Designing a minibinder against a heme-degrading domain protein

The target was a heme-degrading domain-containing protein from Erysipelotrichales, possibly one domain of a longer chain. Its site was built from loops, helices and a bit of strand, mixing charged and aromatic side chains.

Target sequence: MEELLQLEKDLSFISFDHEDAYHLGQMLVDKVNTQNLKPLRIRIVLNHDIVFQYLMNGKNGEEWLNRKQKTVEMFEHSSYYIWTCQETNHQYDKYLDDDSMAICGGGFPLIVNDEIIGCCIVSGLQHDQDHQIIVDCLKELKRKKEDL

Starting binder, 94 residues: SKEEEMKRIGKEIVEAMKKNPEADDFLENKPKSEGMTLDEYIDRLMELLKPYMSEKNLEKLRKFIVEDRKEFLDELRKNFPNIFYQINDFLKKH

Computed backbone of the complex, before any changes:
């Protein structure tokens, strides 16, 4: 749990705009193709606007994206961290049957200067893999932005 | 133990979903199961999993859903939360 919170801090940004979101979306698609993963649903939200959404071939519907987005927005952490809190401390029992939420990995807050301004949501793999692909791509994007 | 069997069944479902796009689609898309009775849902799920699970494990899956539902859903939530949501979304209405 402590490591997941530190990860959110480590993957924060000084700036994050719509072009960054577009590049992140492209990186996620490229990761699927290069690693021969199952297709994904991808959504990136900034200031409550969907600024990137892409459903790869074989995926339809937005429900899992909506549910993971609400989970991140309501609890203000990665949905994987929220899942670990639920499994460790049963903090979210009343939300387990809530159709509007999904307490499992694949949602990650986008943080700029210690403020959550949006989120990156992925669906299509197992929840830990959904989480990890976001983390990997955010690390790569952060490195690229720091090189500029 | 029963918990270990439940975890094994959950893992077999995950592995079947990787190999069978139709099973993956059925579990992820609520509209495909819309209007089904519990028995119809279980029968369809078992049919899609049949090439990837023994008949013994398929009958255990049925038994867990019908007789040990809460424990089975708890094990799915612990180990395979995607499967938990996909199956529980149907089961809580039935």
């Amino acid at each position: 749990m402590e490591e997941l919170l530190q990860l959110e801090k480590d993957l924060s940004f000084i700036s994050f705009d719509h072009e960054d979101a577009y590049h992140l979306g492209q990186m996620l698609v490229d990761k699927v193709n290069t690693q021969n993963l199952k297709p994904l649903r991808i959504r990136i939200v900034l200031n409550h606007d969907i600024v990137f959404q892409y459903l790869m071939n074989g995926k339809n519907g937005e429900e899992w994206l909506n549910r993971k987005q609400k989970t991140v927005e309501m609890f203000e952490h990665s949905s994987y961290y929220i899942w670990t809190c639920q499994e460790t401390n049963h903090q979210y029992d009343k939300y387990l049957d809530d159709d509007s939420m999904a307490i499992c990995g694949g949602g990650f807050p986008l943080i700029v200067n210690d403020e959550i301004i949006g989120c990156c949501i992925v669906s299509g793999l197992q929840h830990d893999q959904d989480h990890q692909i976001i983390v990997d791509c955010l690390k790569e994007l952060k490195r690229k932005k720091e090189d500029l | 133990s029963k918990e270990e069997e439940m975890k094994r069944i959950g893992k077999e479902i995950v592995e079947a979903m990787k190999k069978n796009p139709e099973a993956d689609d059925f579990l992820e898309n609520k509209p495909k199961s819309e209007g089904m009775t519990l028995d119809e849902y279980i029968d369809r799920l078992m049919e899609l999993l049949k090439p990837y699970m023994s008949e013994k494990n398929l009958e255990k899956l049925r038994k867990f859903i019908v007789e040990d539902r809460k424990e089975f859903l708890d094990e799915l939530r612990k180990n395979f939360p995607n499967i938990f949501y996909q199956i529980n979304d149907f089961l809580k209405k039935h």

The binder reached the site mainly through helix 2, the loop after it, and helices 5 and 6. Each variant below was made from the running best and compared with it. All structures were modelled, and whether a swap helped, hurt or left binding alone was decided by computation, not measurement.

1. The first variant combined E28A and Q86V. Binder E28, in helix 2, had formed salt bridges with target R41 and K59, while binder Q86, in helix 6, lay against target W64. The pair came out behind in the prediction. Valine still met W64, but alanine only grazed R41 and W64. Losing the salt bridges was the likelier cost, though the swaps were not separated.

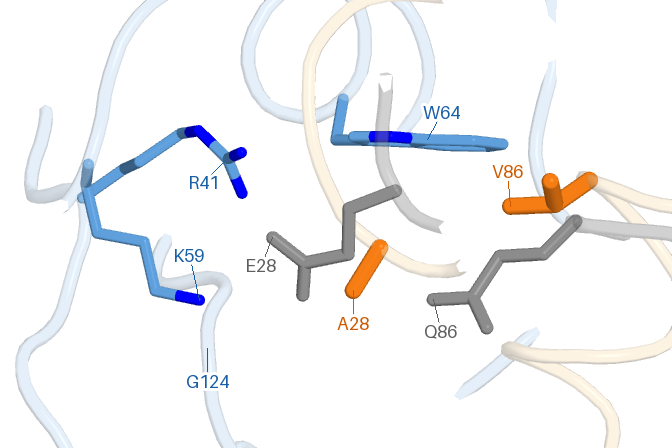
E28A and Q86V near target R41, K59 and W64, with old side chains gray, new ones orange and target residues blue. Throughout, dashed lines are the polar contacts of just the one model drawn; the description keeps to bonds found in a majority of the models.

2. E28Y put an aromatic ring in place of that same glutamate, the partner of target R41 and K59. Predicted binding was greatly reduced. The tyrosine kept the residue's main-chain hydrogen bond to target W64 and found new ones to the backbone of target G124 and L125, but the salt bridges were gone. Neutral hydrogen bonds apparently could not replace a negative charge beside these basic residues.

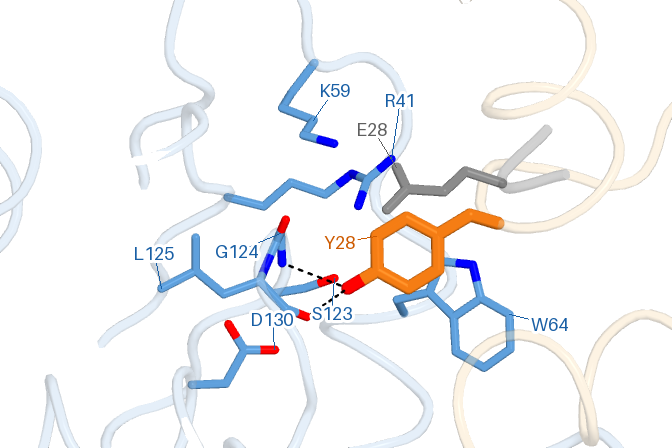
E28Y with target R41, K59, W64, G124 and L125.

3. D89L changed a helix 6 aspartate that paired with target R67 but also sat near the acidic target residues E63 and D99. The predicted effect was positive, and this became the running best. Leucine rested against D99, and binder N29 and K30 picked up contacts with target N60. Relief from like-charge repulsion probably outweighed the lost salt bridge.

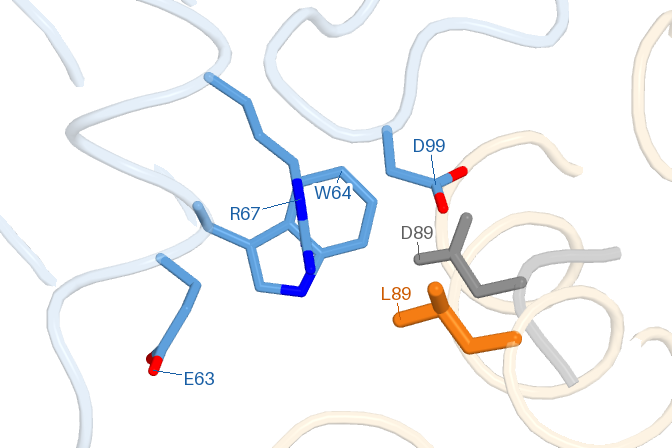
D89L with target E63, W64, R67 and D99.

4. K32Q and K78F replaced two binder lysines. K32, in the loop, had brushed target N60; K78, in helix 5, had lain against target E87 and hydrogen-bonded through its main chain to target W83. The variant was predicted to destabilize the complex strongly. Glutamine made no lasting contact, phenylalanine kept only the E87 contact, and binder K30 lost its hold on N60. Removing positive charge near E87 may have hurt, but either swap could have been responsible.

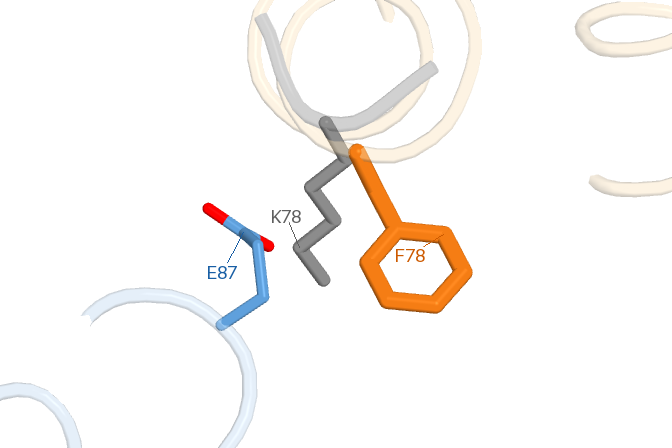
K78F beside target E87.

5. K92S shortened a helix 6 lysine that made a salt bridge with target D99 and a hydrogen bond to the backbone of target D97. Predicted binding was reduced. Serine held on to neither, which suggested that this acidic loop called for a long, positively charged side chain.

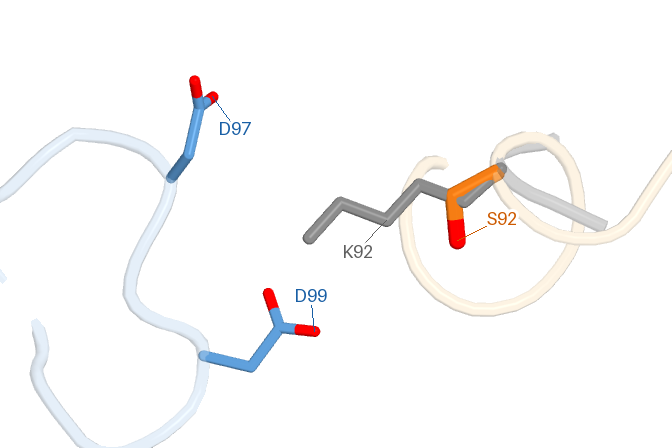
K92S with target D97 and D99.

6. E28D and K30R each preserved a charge. Binder E28 had been bridging target R41 and K59, and binder K30 had lain along target N60 and G61. This variant came out ahead in the prediction, and both swaps were carried forward. Aspartate kept the salt bridges but lost the main-chain bond to target W64, while arginine repeated the lysine's contacts. A shorter acid may have fitted more comfortably, but the contacts did not explain the gain or show which swap supplied it.

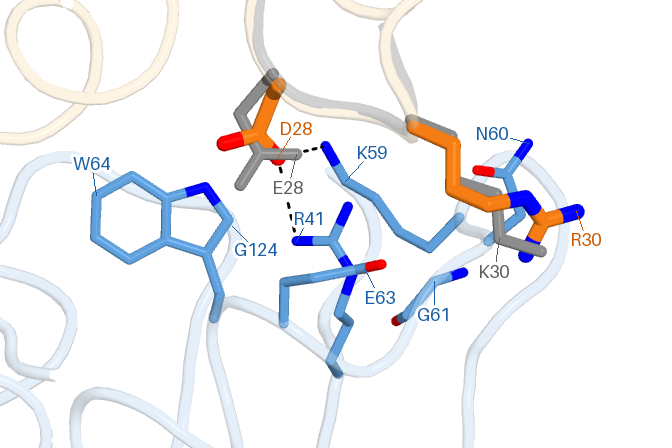
E28D and K30R with target R41, K59, N60 and G61.

7. D28W was paired with N82H. Binder D28 had engaged target R41 and K59; binder N82, in helix 6, had sat against target Q126 and H127 and bonded to the backbone of L125 and H127. The predicted effect was strongly negative. Tryptophan settled against target W64 and G124 without the salt bridges, histidine held only Q126, and binder N29 lost much of its grip on the target's G58 to N60 loop. This echoed E28Y, although N82H may have added to the damage.

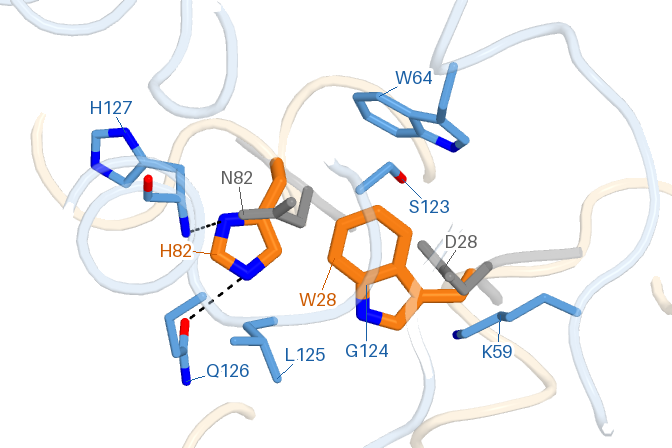
D28W and N82H with target K59, W64, G124, Q126 and H127.

8. R77I and K92E came next. Binder R77, in helix 5, had paired with target E87 and touched L96, while binder K92 had paired with target D99. The variant fell far behind in the prediction. No reliable bound arrangement emerged, so new contacts could not be read. Plausibly, removing the partner of E87 while pointing an acid at D97 and D99 spoiled the charge match along this side.

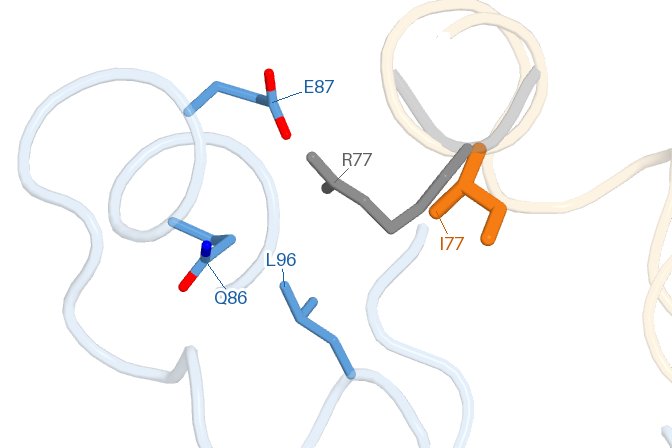
R77I near target E87 and L96, with the variant laid onto the earlier design's pose.

9. F84Y added a hydroxyl to a helix 6 phenylalanine that only skimmed target L96. Predicted binding was essentially unchanged, so the running best stayed. The tyrosine did hydrogen-bond to the backbone of L96, but such a bond may barely repay the cost of displacing water.

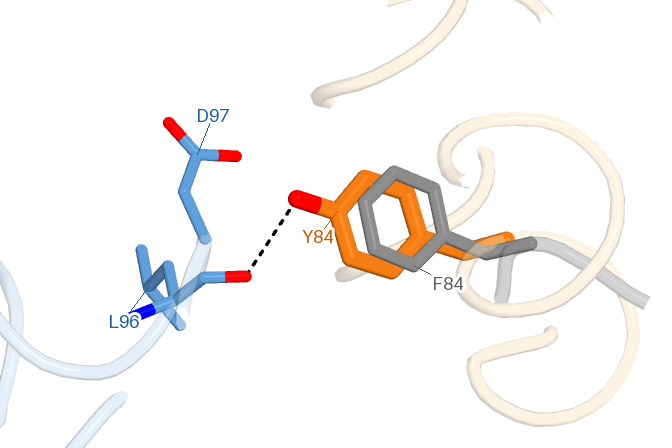
F84Y with target L96 and D97.

10. K18R and K92R turned two lysines into arginines. Binder K18, in helix 1, had leaned on target K38, and binder K92 had held target D97 and D99. The predicted effect was neutral, and neither swap was kept. R18 made only glancing contact with K38, while R92 reproduced the lysine's hydrogen bond and salt bridge. Either basic residue seemed to serve at position 92.

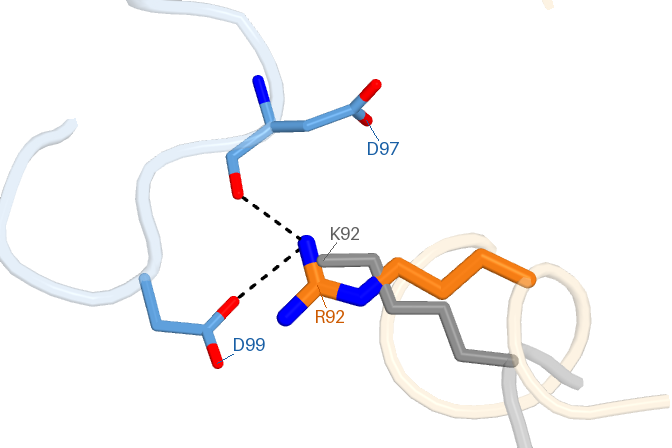
K92R with target D97 and D99.

11. R30E was tried with Q86N. Binder R30 had run along target N60 and G61, bonding to N60 through its main chain, and binder Q86 was by now only lightly touching target W64 and R67. The variant came out about level in the prediction and was not adopted. Glutamate kept the arginine's contacts despite the reversed charge, and asparagine had no persistent partner. Position 30 therefore seemed to depend little on charge, and position 86 appeared peripheral.

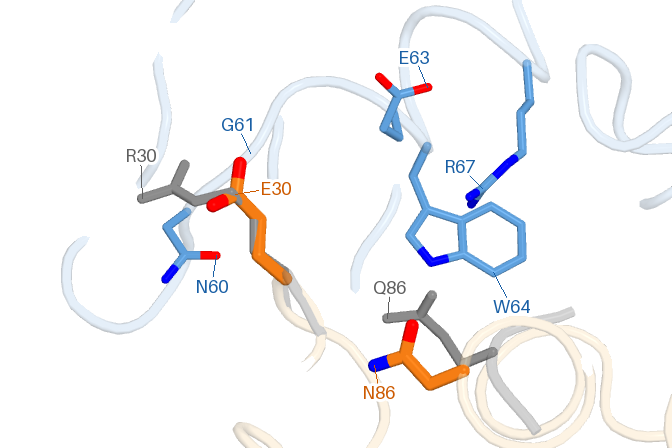
R30E and Q86N with target N60, G61, W64 and R67.

12. D28N and Y85L altered the partner of target R41 and K59 and a helix 6 tyrosine, which had contacted target W64 and A102 and bonded to the backbone of I103. Predicted binding was reduced. Asparagine reached the backbone of target G124 but formed no salt bridges; leucine touched target W64, R67 and A102 but could not supply the I103 bond. Since asparagine is close to aspartate in size, the result again pointed to charge at position 28, with Y85L a possible contributor.

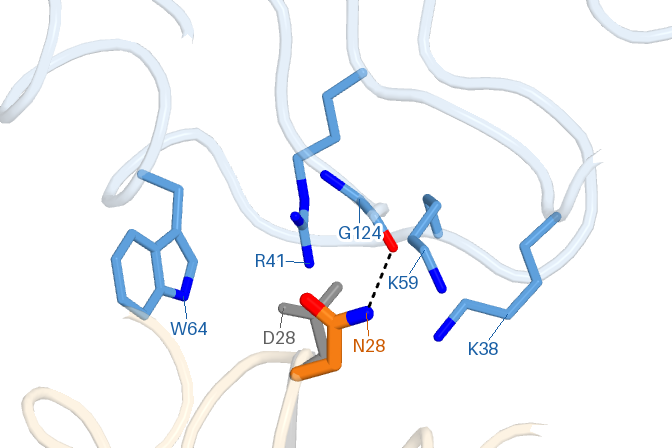
D28N with target R41, K59, W64 and G124.

13. F84L removed the ring from the binder residue at the edge of target L96. The swap was predicted neither to stabilize nor to destabilize the complex appreciably, and was left out. Leucine made no consistent target contact, and binder Y85 traded target A102 and I103 for R67. Together with F84Y, this suggested a tolerant position.

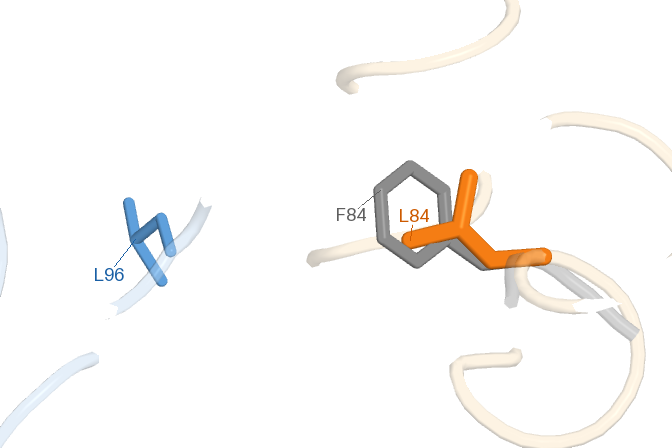
F84L beside target L96.

14. R30Q accompanied P81S. Binder R30 had been lying along target N60 and G61, and binder P81, in helix 6, had nestled against target C104 and H127. The predicted effect was negative by a wide margin. Glutamine kept only the main-chain bond to N60, serine made faint contacts, and binder N82 lost its bond to the H127 backbone. As position 30 had tolerated glutamate, the loss of proline's rigid, nonpolar ring was the stronger suspect, though it was not tested alone.

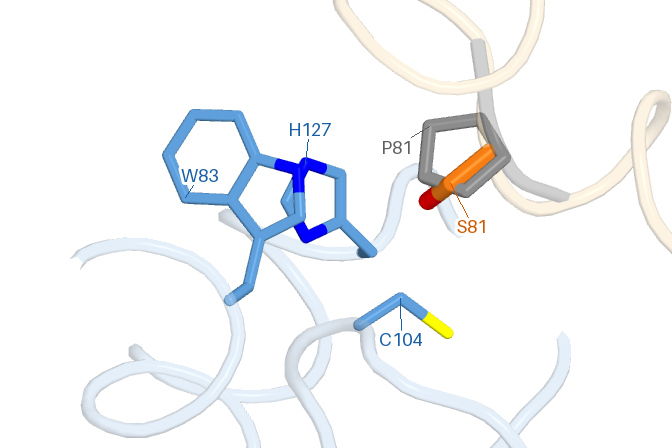
P81S with target W83, C104 and H127.

15. N29E and K92E introduced two acids. Binder N29, in the loop, had hydrogen-bonded to target R41 and the backbone of G58 and N60, and binder K92 had held target D97 and D99. Predicted binding was sharply reduced, and the model could not place the binder with confidence. Glutamate lacks the amide group with which asparagine donates hydrogen bonds. However, K92E had also been part of variant 8, so repulsion from the acidic loop might alone have accounted for the result.

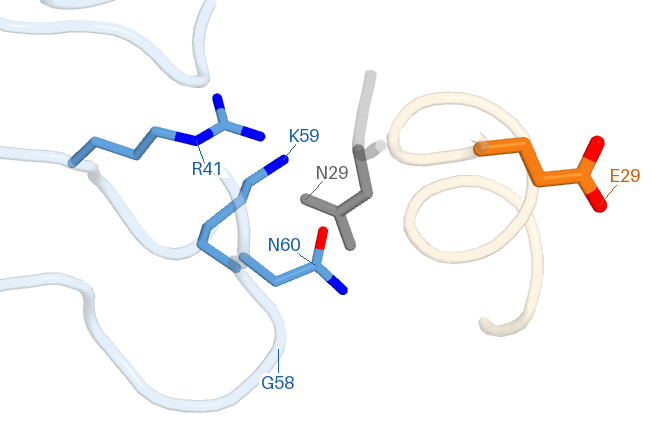
N29E near target R41, G58, K59 and N60, with the variant laid onto the earlier design's pose.

16. D28T and Y85R replaced the binder acid facing target R41 and K59 and the binder ring among target W64, A102 and I103. This pair came out far behind in the prediction, with no trustworthy docking arrangement. Threonine could not form the salt bridges, and arginine would have brought positive charge near target R67. Either could have contributed.

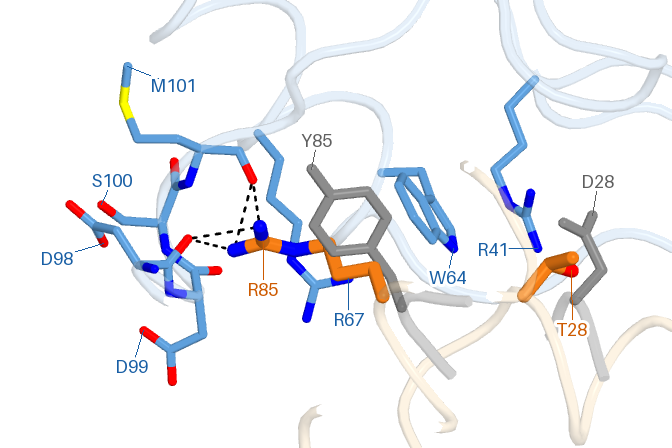
Y85R and D28T with target R41, W64, R67 and D99.

17. K18D and Y85H changed the binder lysine next to target K38 and the binder tyrosine that contacted target W64, A102 and I103. Predicted binding was improved, making this the running best. D18 formed a salt bridge with K38 where like charges had met. H85 kept the tyrosine's contacts, fitted against target I103 and C104, and hydrogen-bonded to target R67. Both the charge match and the smaller polar ring looked helpful, but their shares could not be told apart.

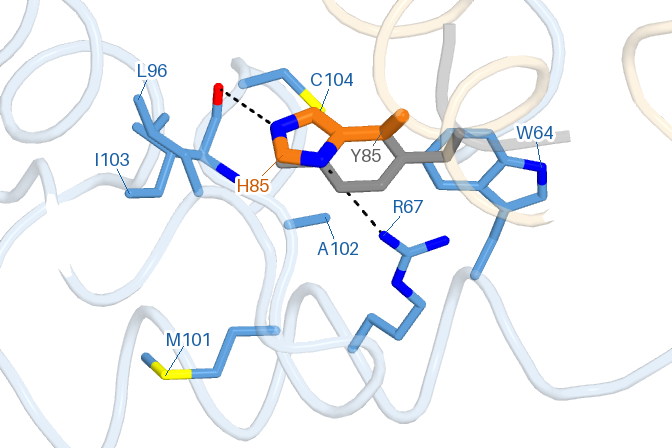
Y85H with target W64, R67, A102, I103 and C104.

18. V14L and M17D were both in helix 1. Binder V14 had rested on target Q126, and binder M17 had been in marginal contact with target K38 and Q126. The variant was predicted to destabilize the complex substantially. Leucine still met Q126 and aspartate only brushed K38, while binder D24 lost its salt bridge to K38 and binder D28 its main-chain bonds to target R41 and W64. Replacing methionine with a charged residue of low helix propensity may have disturbed the binder's own packing, though the larger leucine could also have done so.

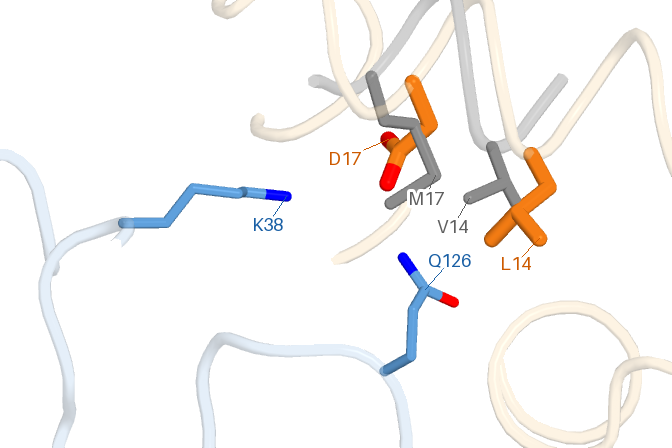
V14L and M17D with target K38 and Q126.

The best design overall was variant 17, carrying K18D, E28D, K30R, Y85H and D89L. It came out far ahead of the start in the prediction, with a confidently modelled interface.

Final binder sequence: SKEEEMKRIGKEIVEAMDKNPEADDFLDNRPKSEGMTLDEYIDRLMELLKPYMSEKNLEKLRKFIVEDRKEFLDELRKNFPNIFHQINLFLKKH

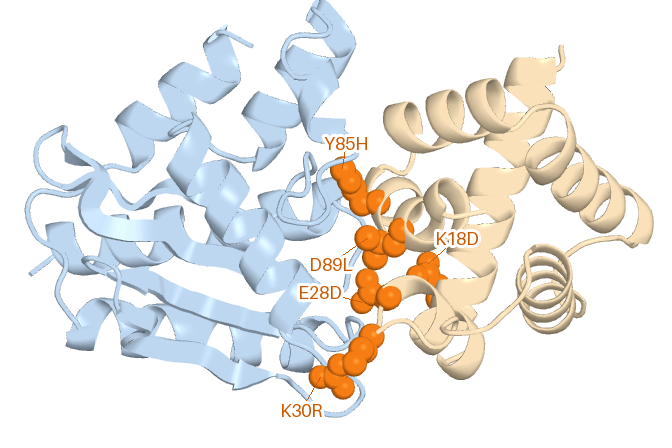
The final complex, with the target pale blue, the binder pale orange and side chains that differ from the start as orange spheres.

For this target, the predictions favored matching two oppositely charged patches. Target K38, R41 and K59 were best met by acids at binder positions 18, 24 and 28, with the strongest evidence at 28, where every variant lacking the acid fell behind. Target E87 and D99 were suited by arginine at binder 77 and lysine or arginine at 92, while neutral leucine did better than aspartate at 89.

Between these patches, the favored binder had a compact polar ring at 85 against target W64, R67 and A102 to C104, proline at 81 against target C104 and H127, and asparagines at 29 and 82 bonding to the target backbone, though these preferences rested on paired swaps. Binder positions 30, 84 and 86 seemed more forgiving. The predictions argued against large aromatics at 28, acids at 89 or 92, a short side chain at 92, and changing 14 and 17 together to leucine and aspartate.